Fitting a minibinder to a bacterial response regulator

How can a small protein cover a surface that is both greasy and charged? On this bacterial two-component response regulator, hydrophobic side chains in helices and loops lie beside acidic ones. A binder has to shield the former from water without burying the latter unpartnered. The structures here are computed, and every verdict rests on prediction, with no affinity measured.

Target sequence: MIAVVDDDPFVRDGLKNLLLSIDHNAMTFESAEEFLGAAEKDSVTCVVADVRMGGISGIEMQDRLKSTGFSAPIIFLTAHCDDATRTRALSGGAFAFLCKPFDEDELLASIGSALTSIQRI

Starting binder, 64 residues: REVVLEGVEEYEVRIRRRRGKLVLRVDYRRIGSDEWRMVILLSEDPDAEVVVERRGDRVIVRLR

Structure prediction before any mutation:
Amino acid sequence: MIAVVDDDPFVRDGLKNLLLSIDHNAMTFESAEEFLGAAEKDSVTCVVADVRMGGISGIEMQDRLKSTGFSAPIIFLTAHCDDATRTRALSGGAFAFLCKPFDEDELLASIGSALTSIQRI
Amino acid sequence: REVVLEGVEEYEVRIRRRRGKLVLRVDYRRIGSDEWRMVILLSEDPDAEVVVERRGDRVIVRLR
Repeated sequence: MIAVVDDDPFVRDGLKNLLLSIDHNAMTFESAEEFLGAAEKDSVTCVVADVRMGGISGIEMQDRLKSTGFSAPIIFLTAHCDDATRTRALSGGAFAFLCKPFDEDELLASIGSALTSIQRI
Repeated sequence: REVVLEGVEEYEVRIRRRRGKLVLRVDYRRIGSDEWRMVILLSEDPDAEVVVERRGDRVIVRLR
């Protein structure tokens, strides 16, 4: 199950639709806080998250998830694509960091690689 | 399904077929903004009718 974490409802619906177009189901969360508190985290095999949201940032969410033993790969998809933000995300362990507006094939390839990475472990 | 985009300065429509489904993507930006936003709609019918119509600063997006 893929989790989509973004406070923009068009992004949540759009990514859910895109993933369904290649036969992947997604759960959507409107905030980092909602995802951190969700019991469904145990079934999540990949996270696609924004960095800037109305509450806790996606990078802070990543750090908190690491402290709980959450091990699924995180891909950031964000309009805030400066080098400092990219470096912080990747240094924190993000699987990939992509910019909005995004290339669909690039995002789907990154998700495919992320899903393959957890099957080897 | 119908989505109405408000205050649109510029938009671009992309249609893709993926695994027998139709994927309709509209990237747009609002008047006074450089930020691009997007809407993605999906139909299980690869031949679904697509309607994208601009009326002033509104864009009406339908996928049937």

The binder begins by laying its strands across the site. Each step makes one or more swaps in the baseline, the best design so far, and is compared with it.

Q: What follows from p.Met38Val in the binder's fourth strand, together with p.Val61Pro in its sixth?

A: The pair scores above the starting design and becomes the baseline. Met38 lies against target Val11 and Phe102, whereas the shorter valine only grazes target Pro101. Binder Ile40 now reaches Phe102, perhaps using the vacated room. Position 61 has no lasting target contact either way, but neither swap can be credited alone.

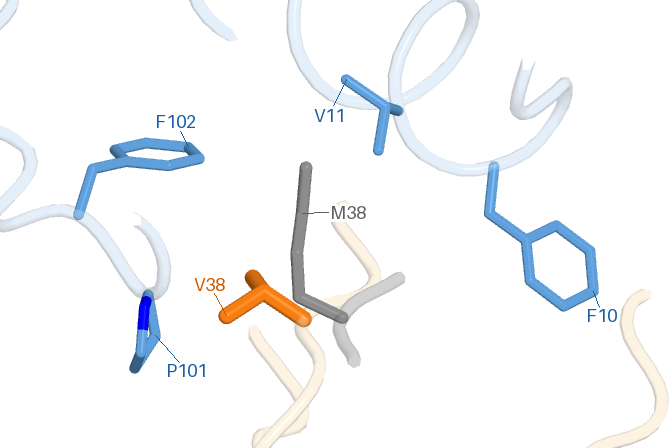
Binder p.Met38Val near target Phe10, Val11, Pro101 and Phe102, with the old side chain gray, the new one orange and target residues blue. In every panel, a dashed line is a polar contact in that particular model; the text goes by what most predictions agree on, which may be fewer bonds.

Q: How does p.Arg25Ser, in the third strand, fare?

A: It scores below the baseline and is dropped. Arg25 forms a salt bridge with target Glu104 and a hydrogen bond to the target's Phe102 backbone; short, neutral serine only hydrogen-bonds to Glu104. Binder Arg14 picks up that acid, Glu35 reaches target His80 and Trp36 meets target Pro101, while Ile40 leaves Phe102. In this background the exchange apparently falls short.

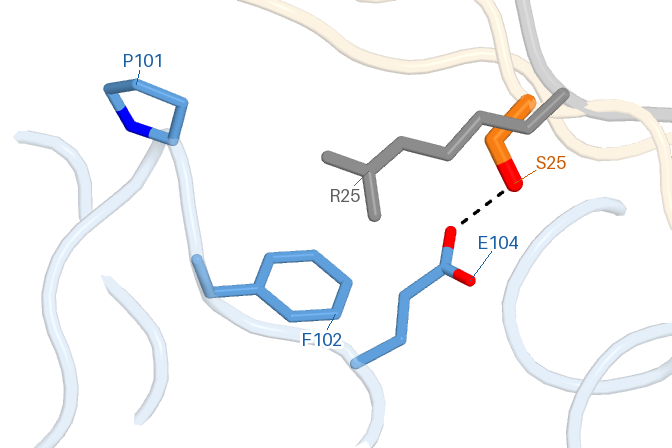
Binder p.Arg25Ser beside target Pro101, Phe102 and Glu104.

Q: What about p.Val4Lys in the first strand with p.Val23Thr in the third?

A: Together they are predicted to stabilize the complex, and both are kept. Lys4 gives up valine's faint touch on target Phe10, and Thr23 brushes target Ser21 just as valine does. Binder Arg18 shifts from Ser21 to target Ile22, and Ile40 loses target Phe102. These contacts do not explain the gain.

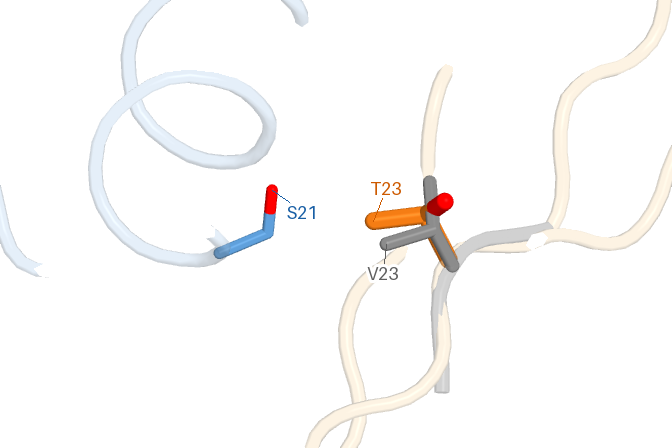
Binder p.Val23Thr beside target Ser21.

Q: What does p.Leu42Met do in the fourth strand?

A: It scores far below the baseline, so leucine stays. Both side chains rest on target Asn17, Leu20 and Ser21, leaving no lost contact to blame. Possibly this helical surface suits leucine's compact fork better than a flexible, unbranched chain.

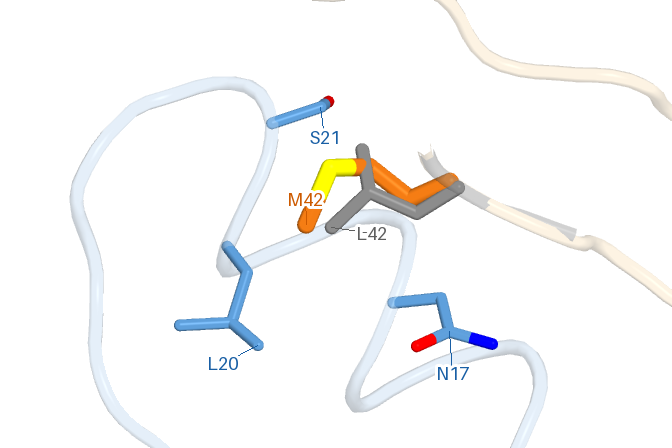
Binder p.Leu42Met with target Asn17, Leu20 and Ser21.

Q: Suppose p.Arg25Gln and p.Leu42Gly arrive with a loop swap, p.Glu44Thr?

A: The trio is predicted to destabilize the complex greatly and is discarded. No reliable placement emerges, so new contacts are unknown. Glutamine lacks Arg25's charge for target Glu104, and glycine has no side chain to cover target Asn17, Leu20 and Ser21. Glu44 merely skims Leu20, making it a less obvious suspect.

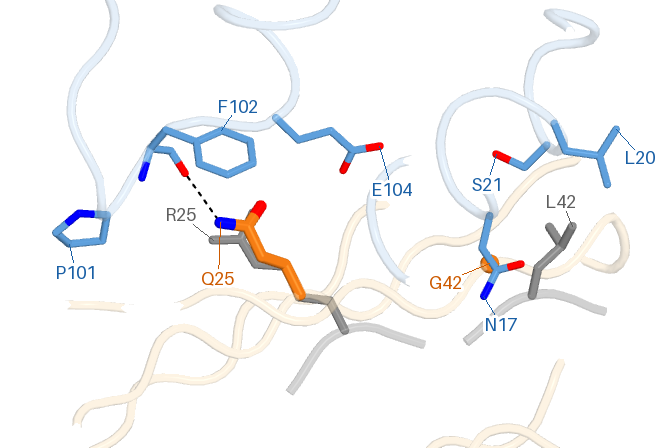
Binder p.Arg25Gln and p.Leu42Gly with target Asn17, Leu20, Ser21, Phe102 and Glu104.

Q: What happens when p.Lys4Val accompanies p.Arg25Ser?

A: The result is about level with the baseline, which stands. Val4 brushes target Phe10 again. Ser25 hydrogen-bonds to target Glu104, and binder Arg14 supplies the salt bridge. Binder Asp27 and Glu35 settle against target Pro101 and Ala79 respectively, while Arg16 releases target Asp105. Gains and losses seem to balance.

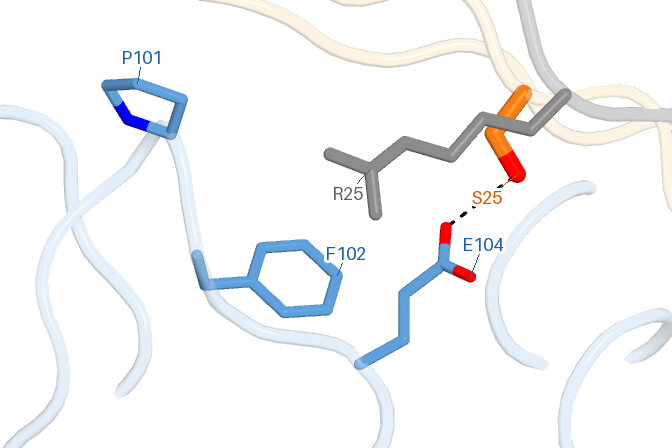
Binder p.Arg25Ser near target Pro101, Phe102 and Glu104.

Q: What is the effect of p.Arg18Asp in the second strand?

A: The design falls far below the baseline and is set aside. Arg18 leans on target Ile22 and pairs with target Glu104 and Asp105. Aspartate has no trustworthy modelled position, plausibly because it is too short and would bring negative charge toward those acids.

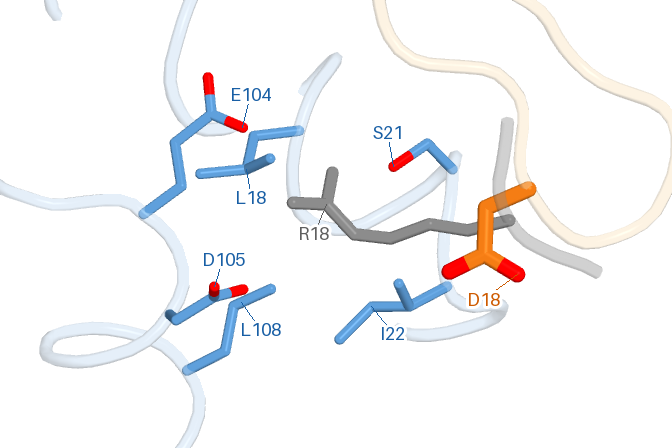
Binder p.Arg18Asp with target Ile22, Glu104, Asp105 and Leu108.

Q: And p.Arg18Lys combined with p.Leu42Glu?

A: This pair scores far below the baseline and is not kept. The docking becomes uncertain. Lysine retains a positive charge for target Glu104 and Asp105 but lacks arginine's broad hydrogen-bonding head. Glutamate would put charge where leucine covers target Leu20. Either could be responsible.

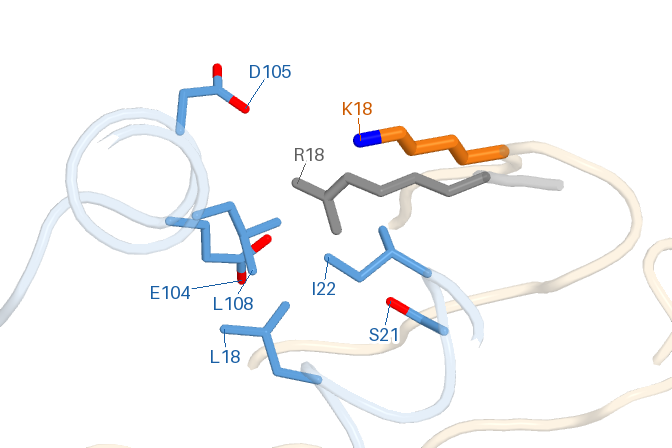
Binder p.Arg18Lys, overlaid on the baseline pose, with target Ile22, Glu104 and Asp105.

Q: What comes of p.Arg19Ile in a loop and p.Arg37Ile in the fourth strand?

A: A large destabilization is predicted, and both arginines stay. Arg19 rests on target Ile22, hydrogen-bonds to its backbone and pairs with target Asp23; Arg37 pairs with target Asp8. Isoleucine's side chain can do none of this polar work, though without a dependable structure the blame cannot be divided.

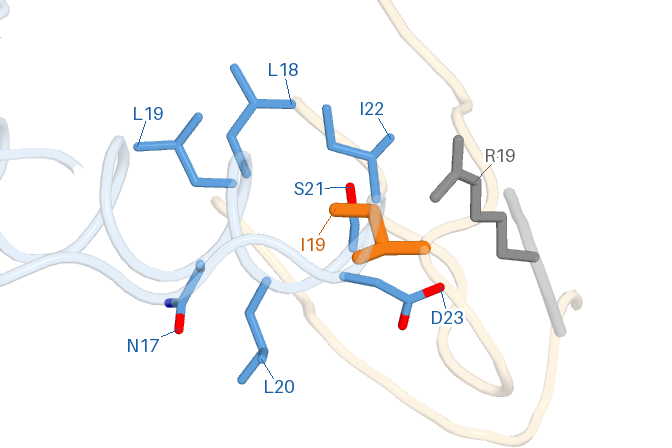
Binder p.Arg19Ile, overlaid on the baseline pose, with target Ser21, Ile22 and Asp23.

Q: How does p.Arg37Gly perform alone?

A: It scores above the baseline and replaces it. The salt bridge to target Asp8 disappears, glycine makes no steady contact, and binder Arg25 gains packing against target Phe102. The reason for the gain is unclear, but that bridge appears dispensable, which shifts suspicion in the previous step toward the loss of Arg19.

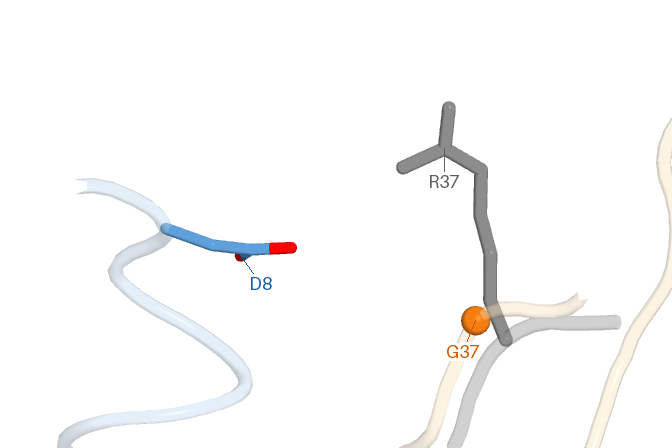
Binder p.Arg37Gly near target Asp8.

Q: What of p.Arg25Lys and p.Asp27Glu in the third strand, plus p.Leu41Arg in the fourth?

A: The combination scores below the baseline, which is retained. Lys25 preserves arginine's contacts except the packing on target Phe102. The longer Glu27 reaches the Phe102 backbone and presses on target Pro101, which aspartate only grazes. Position 41 still just skims target Asn17. Binder Arg14 gains target Glu104 and Val38 gains Phe102, so the contacts leave the decline unexplained.

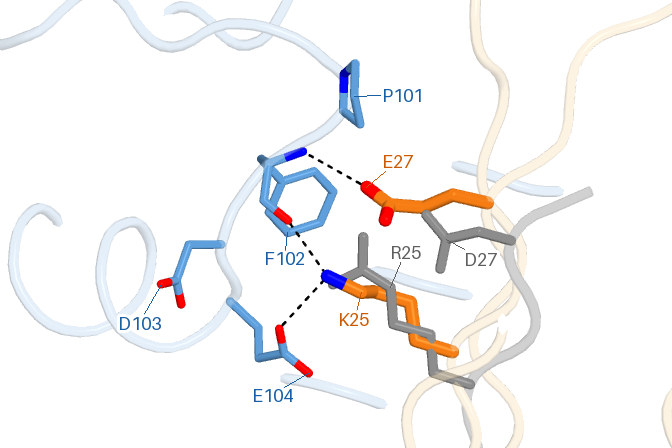
Binder p.Arg25Lys and p.Asp27Glu with target Pro101, Phe102, Asp103 and Glu104.

Q: Where does p.Ile40Gly, in the fourth strand, leave the design?

A: Far below the baseline, so isoleucine remains. Ile40 lies over target Gly14 and Leu18, and its backbone hydrogen-bonds to target Asn17. A glycine in a helix leaves a hollow for a partner's side chain. Removing the isoleucine probably empties that hollow and loosens the strand, and no convincing arrangement is found.

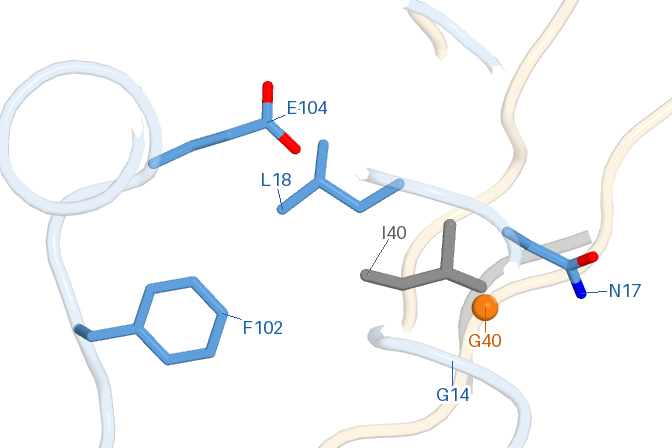
Binder p.Ile40Gly with target Gly14, Asn17 and Leu18.

Q: What does the model make of p.Leu42Ile?

A: It predicts a strongly destabilized complex, and the swap is dropped. Isoleucine keeps target Asn17 but loses Leu20 and Ser21. Binder Lys21 also lets go of target Asp23, and Arg25 of target Glu104. Branching nearer the backbone may spoil the fit; together with the methionine result, this suggests that shape matters beyond greasiness.

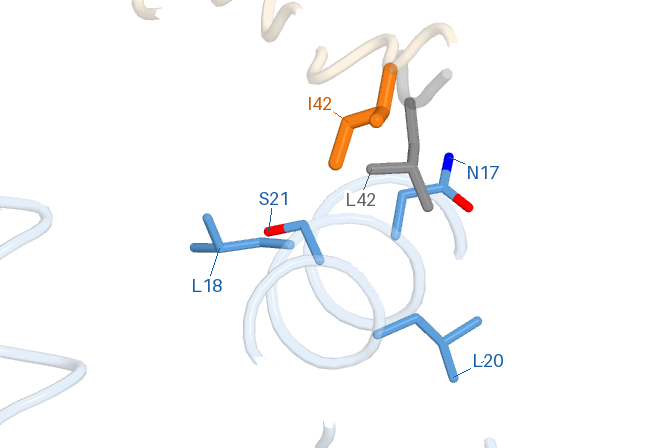
Binder p.Leu42Ile with target Asn17, Leu18, Leu20 and Ser21.

Q: How do p.Arg18Gly, p.Arg25Ser and the third-strand swap p.Tyr28Asn fare together?

A: They score far below the baseline and are abandoned. The binder cannot be placed with confidence. Both replaced arginines are partners of target Glu104, while Tyr28 only brushes target Phe10. Losing Arg18 is a likely cause, though it is not isolated here.

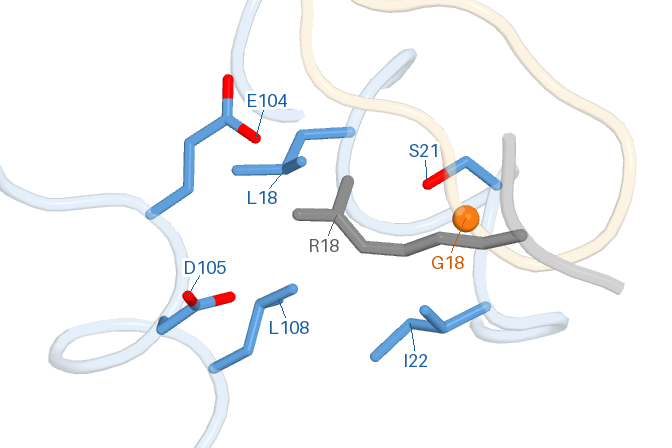
Binder p.Arg18Gly, overlaid on the baseline pose, with target Ile22, Glu104 and Asp105.

Q: What if p.Arg18Lys is paired with p.Arg25Leu?

A: Marked destabilization is predicted, leaving the baseline unchanged. Again the geometry is unresolved. Leucine cannot pair with target Glu104 or bond to the Phe102 backbone, and lysine may span Glu104 and Asp105 less well than arginine. Lys18 is never tried alone, so its share is uncertain.

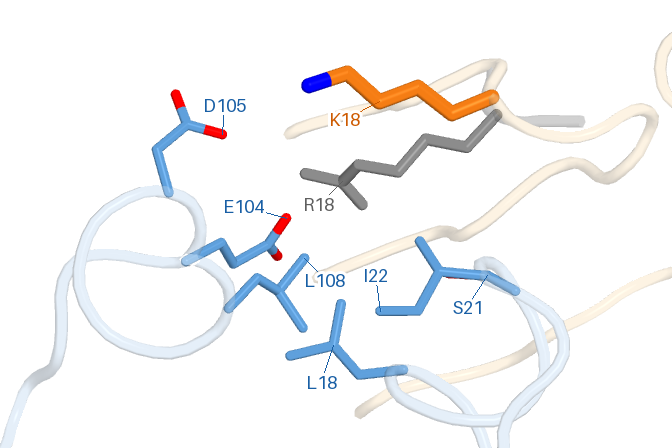
Binder p.Arg18Lys, overlaid on the baseline pose, near target Ile22, Glu104, Asp105 and Leu108.

Q: What results from p.Leu5Ile in the first strand, p.Arg25Ser and the loop swap p.Asp45Asn?

A: This set scores above the baseline and is carried forward. Ile5, like leucine, rests on target Phe10, and position 45 still lacks a steady target contact. Ser25 trades arginine's contacts for a hydrogen bond to target Glu104, which binder Arg14 now bridges. Binder Arg18 adds target Leu108 and Asp27 adds target Pro101, while Arg16 loses target Asp105. Serine's effect seems to depend on its company, and no single swap earns the credit.

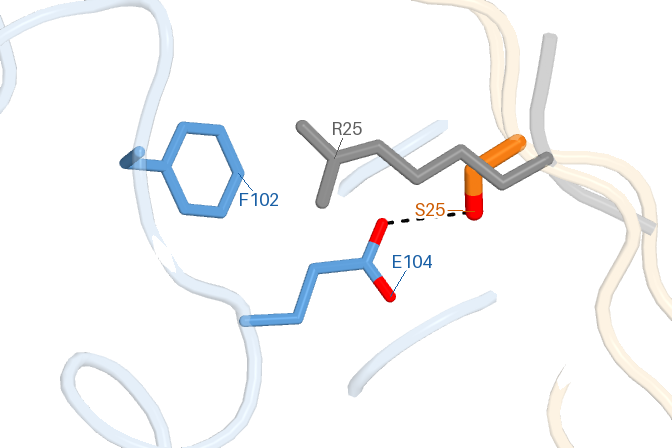
Binder p.Arg25Ser with target Phe102 and Glu104.

Q: What follows from p.Arg18Asn with p.Asp27Lys?

A: The design lands far below the baseline and is not adopted. No credible pose is obtained. Short, neutral asparagine is unlikely to match Arg18's reach across target Ile22, Leu108, Glu104 and Asp105. Lysine also reverses the charge beside target Pro101, so both swaps may contribute.

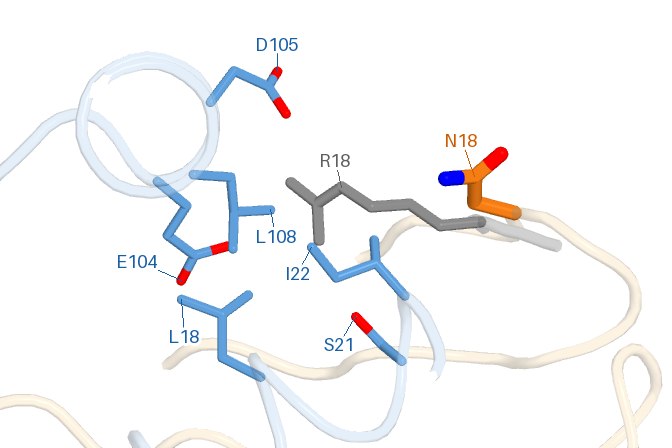
Binder p.Arg18Asn, overlaid on the baseline pose, with target Ile22, Glu104, Asp105 and Leu108.

Q: And p.Lys4Glu with the third-strand swap p.Lys21Arg?

A: The pair roughly ties with the baseline, which stays. Position 4 skims target Phe10 with either charge. Arg21 keeps lysine's salt bridge to target Asp23, its packing on target Ser21 and its bond to the target's Leu20 backbone. An added hydrogen bond to the Ser21 backbone brings no evident net benefit.

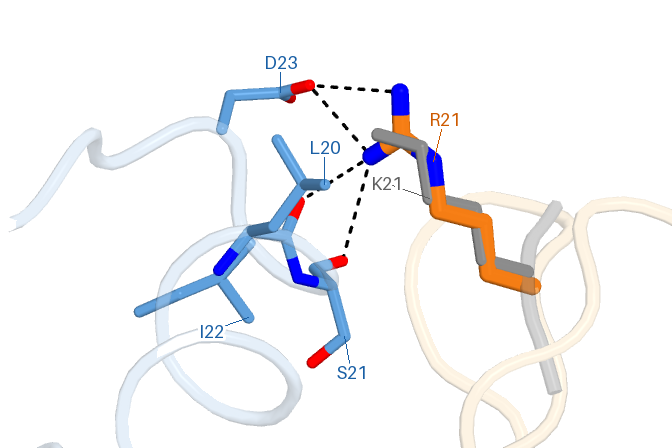
Binder p.Lys21Arg with target Leu20, Ser21, Ile22 and Asp23.

The best design overall carries p.Val4Lys, p.Leu5Ile, p.Val23Thr, p.Arg25Ser, p.Arg37Gly, p.Met38Val, p.Asp45Asn and p.Val61Pro. It scores far above the start, with a confidently predicted interface.

Final binder: REVKIEGVEEYEVRIRRRRGKLTLSVDYRRIGSDEWGVVILLSENPDAEVVVERRGDRVIPRLR

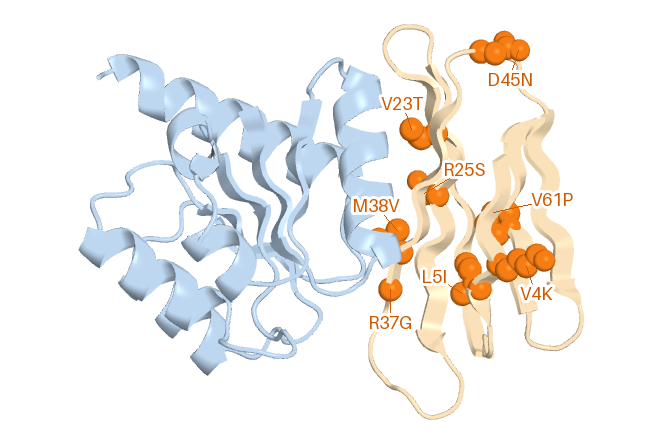
The whole final complex, with the target pale blue, the binder pale orange and side chains that differ from the start as orange spheres.

What, then, does this target want? The predictions favor a hydrophobic center: binder Ile40 over target Gly14 and Leu18, and specifically leucine at 42 against target Asn17, Leu20 and Ser21. Binder Val3, Ile5, Tyr28 and Val39 cover target Phe10, though their individual importance is not established.

Alongside, the predictions favor long, positive side chains. Binder Arg18 serves target Glu104 and Asp105 while lying on Ile22 and Leu108, and Arg19 with lysine or arginine at 21 serves target Asp23. Binder position 25 can be serine in the right background, with Arg14 pairing with Glu104. They argue against replacing Arg18, stripping Ile40 or reshaping Leu42, and against judging a design by its added contacts alone.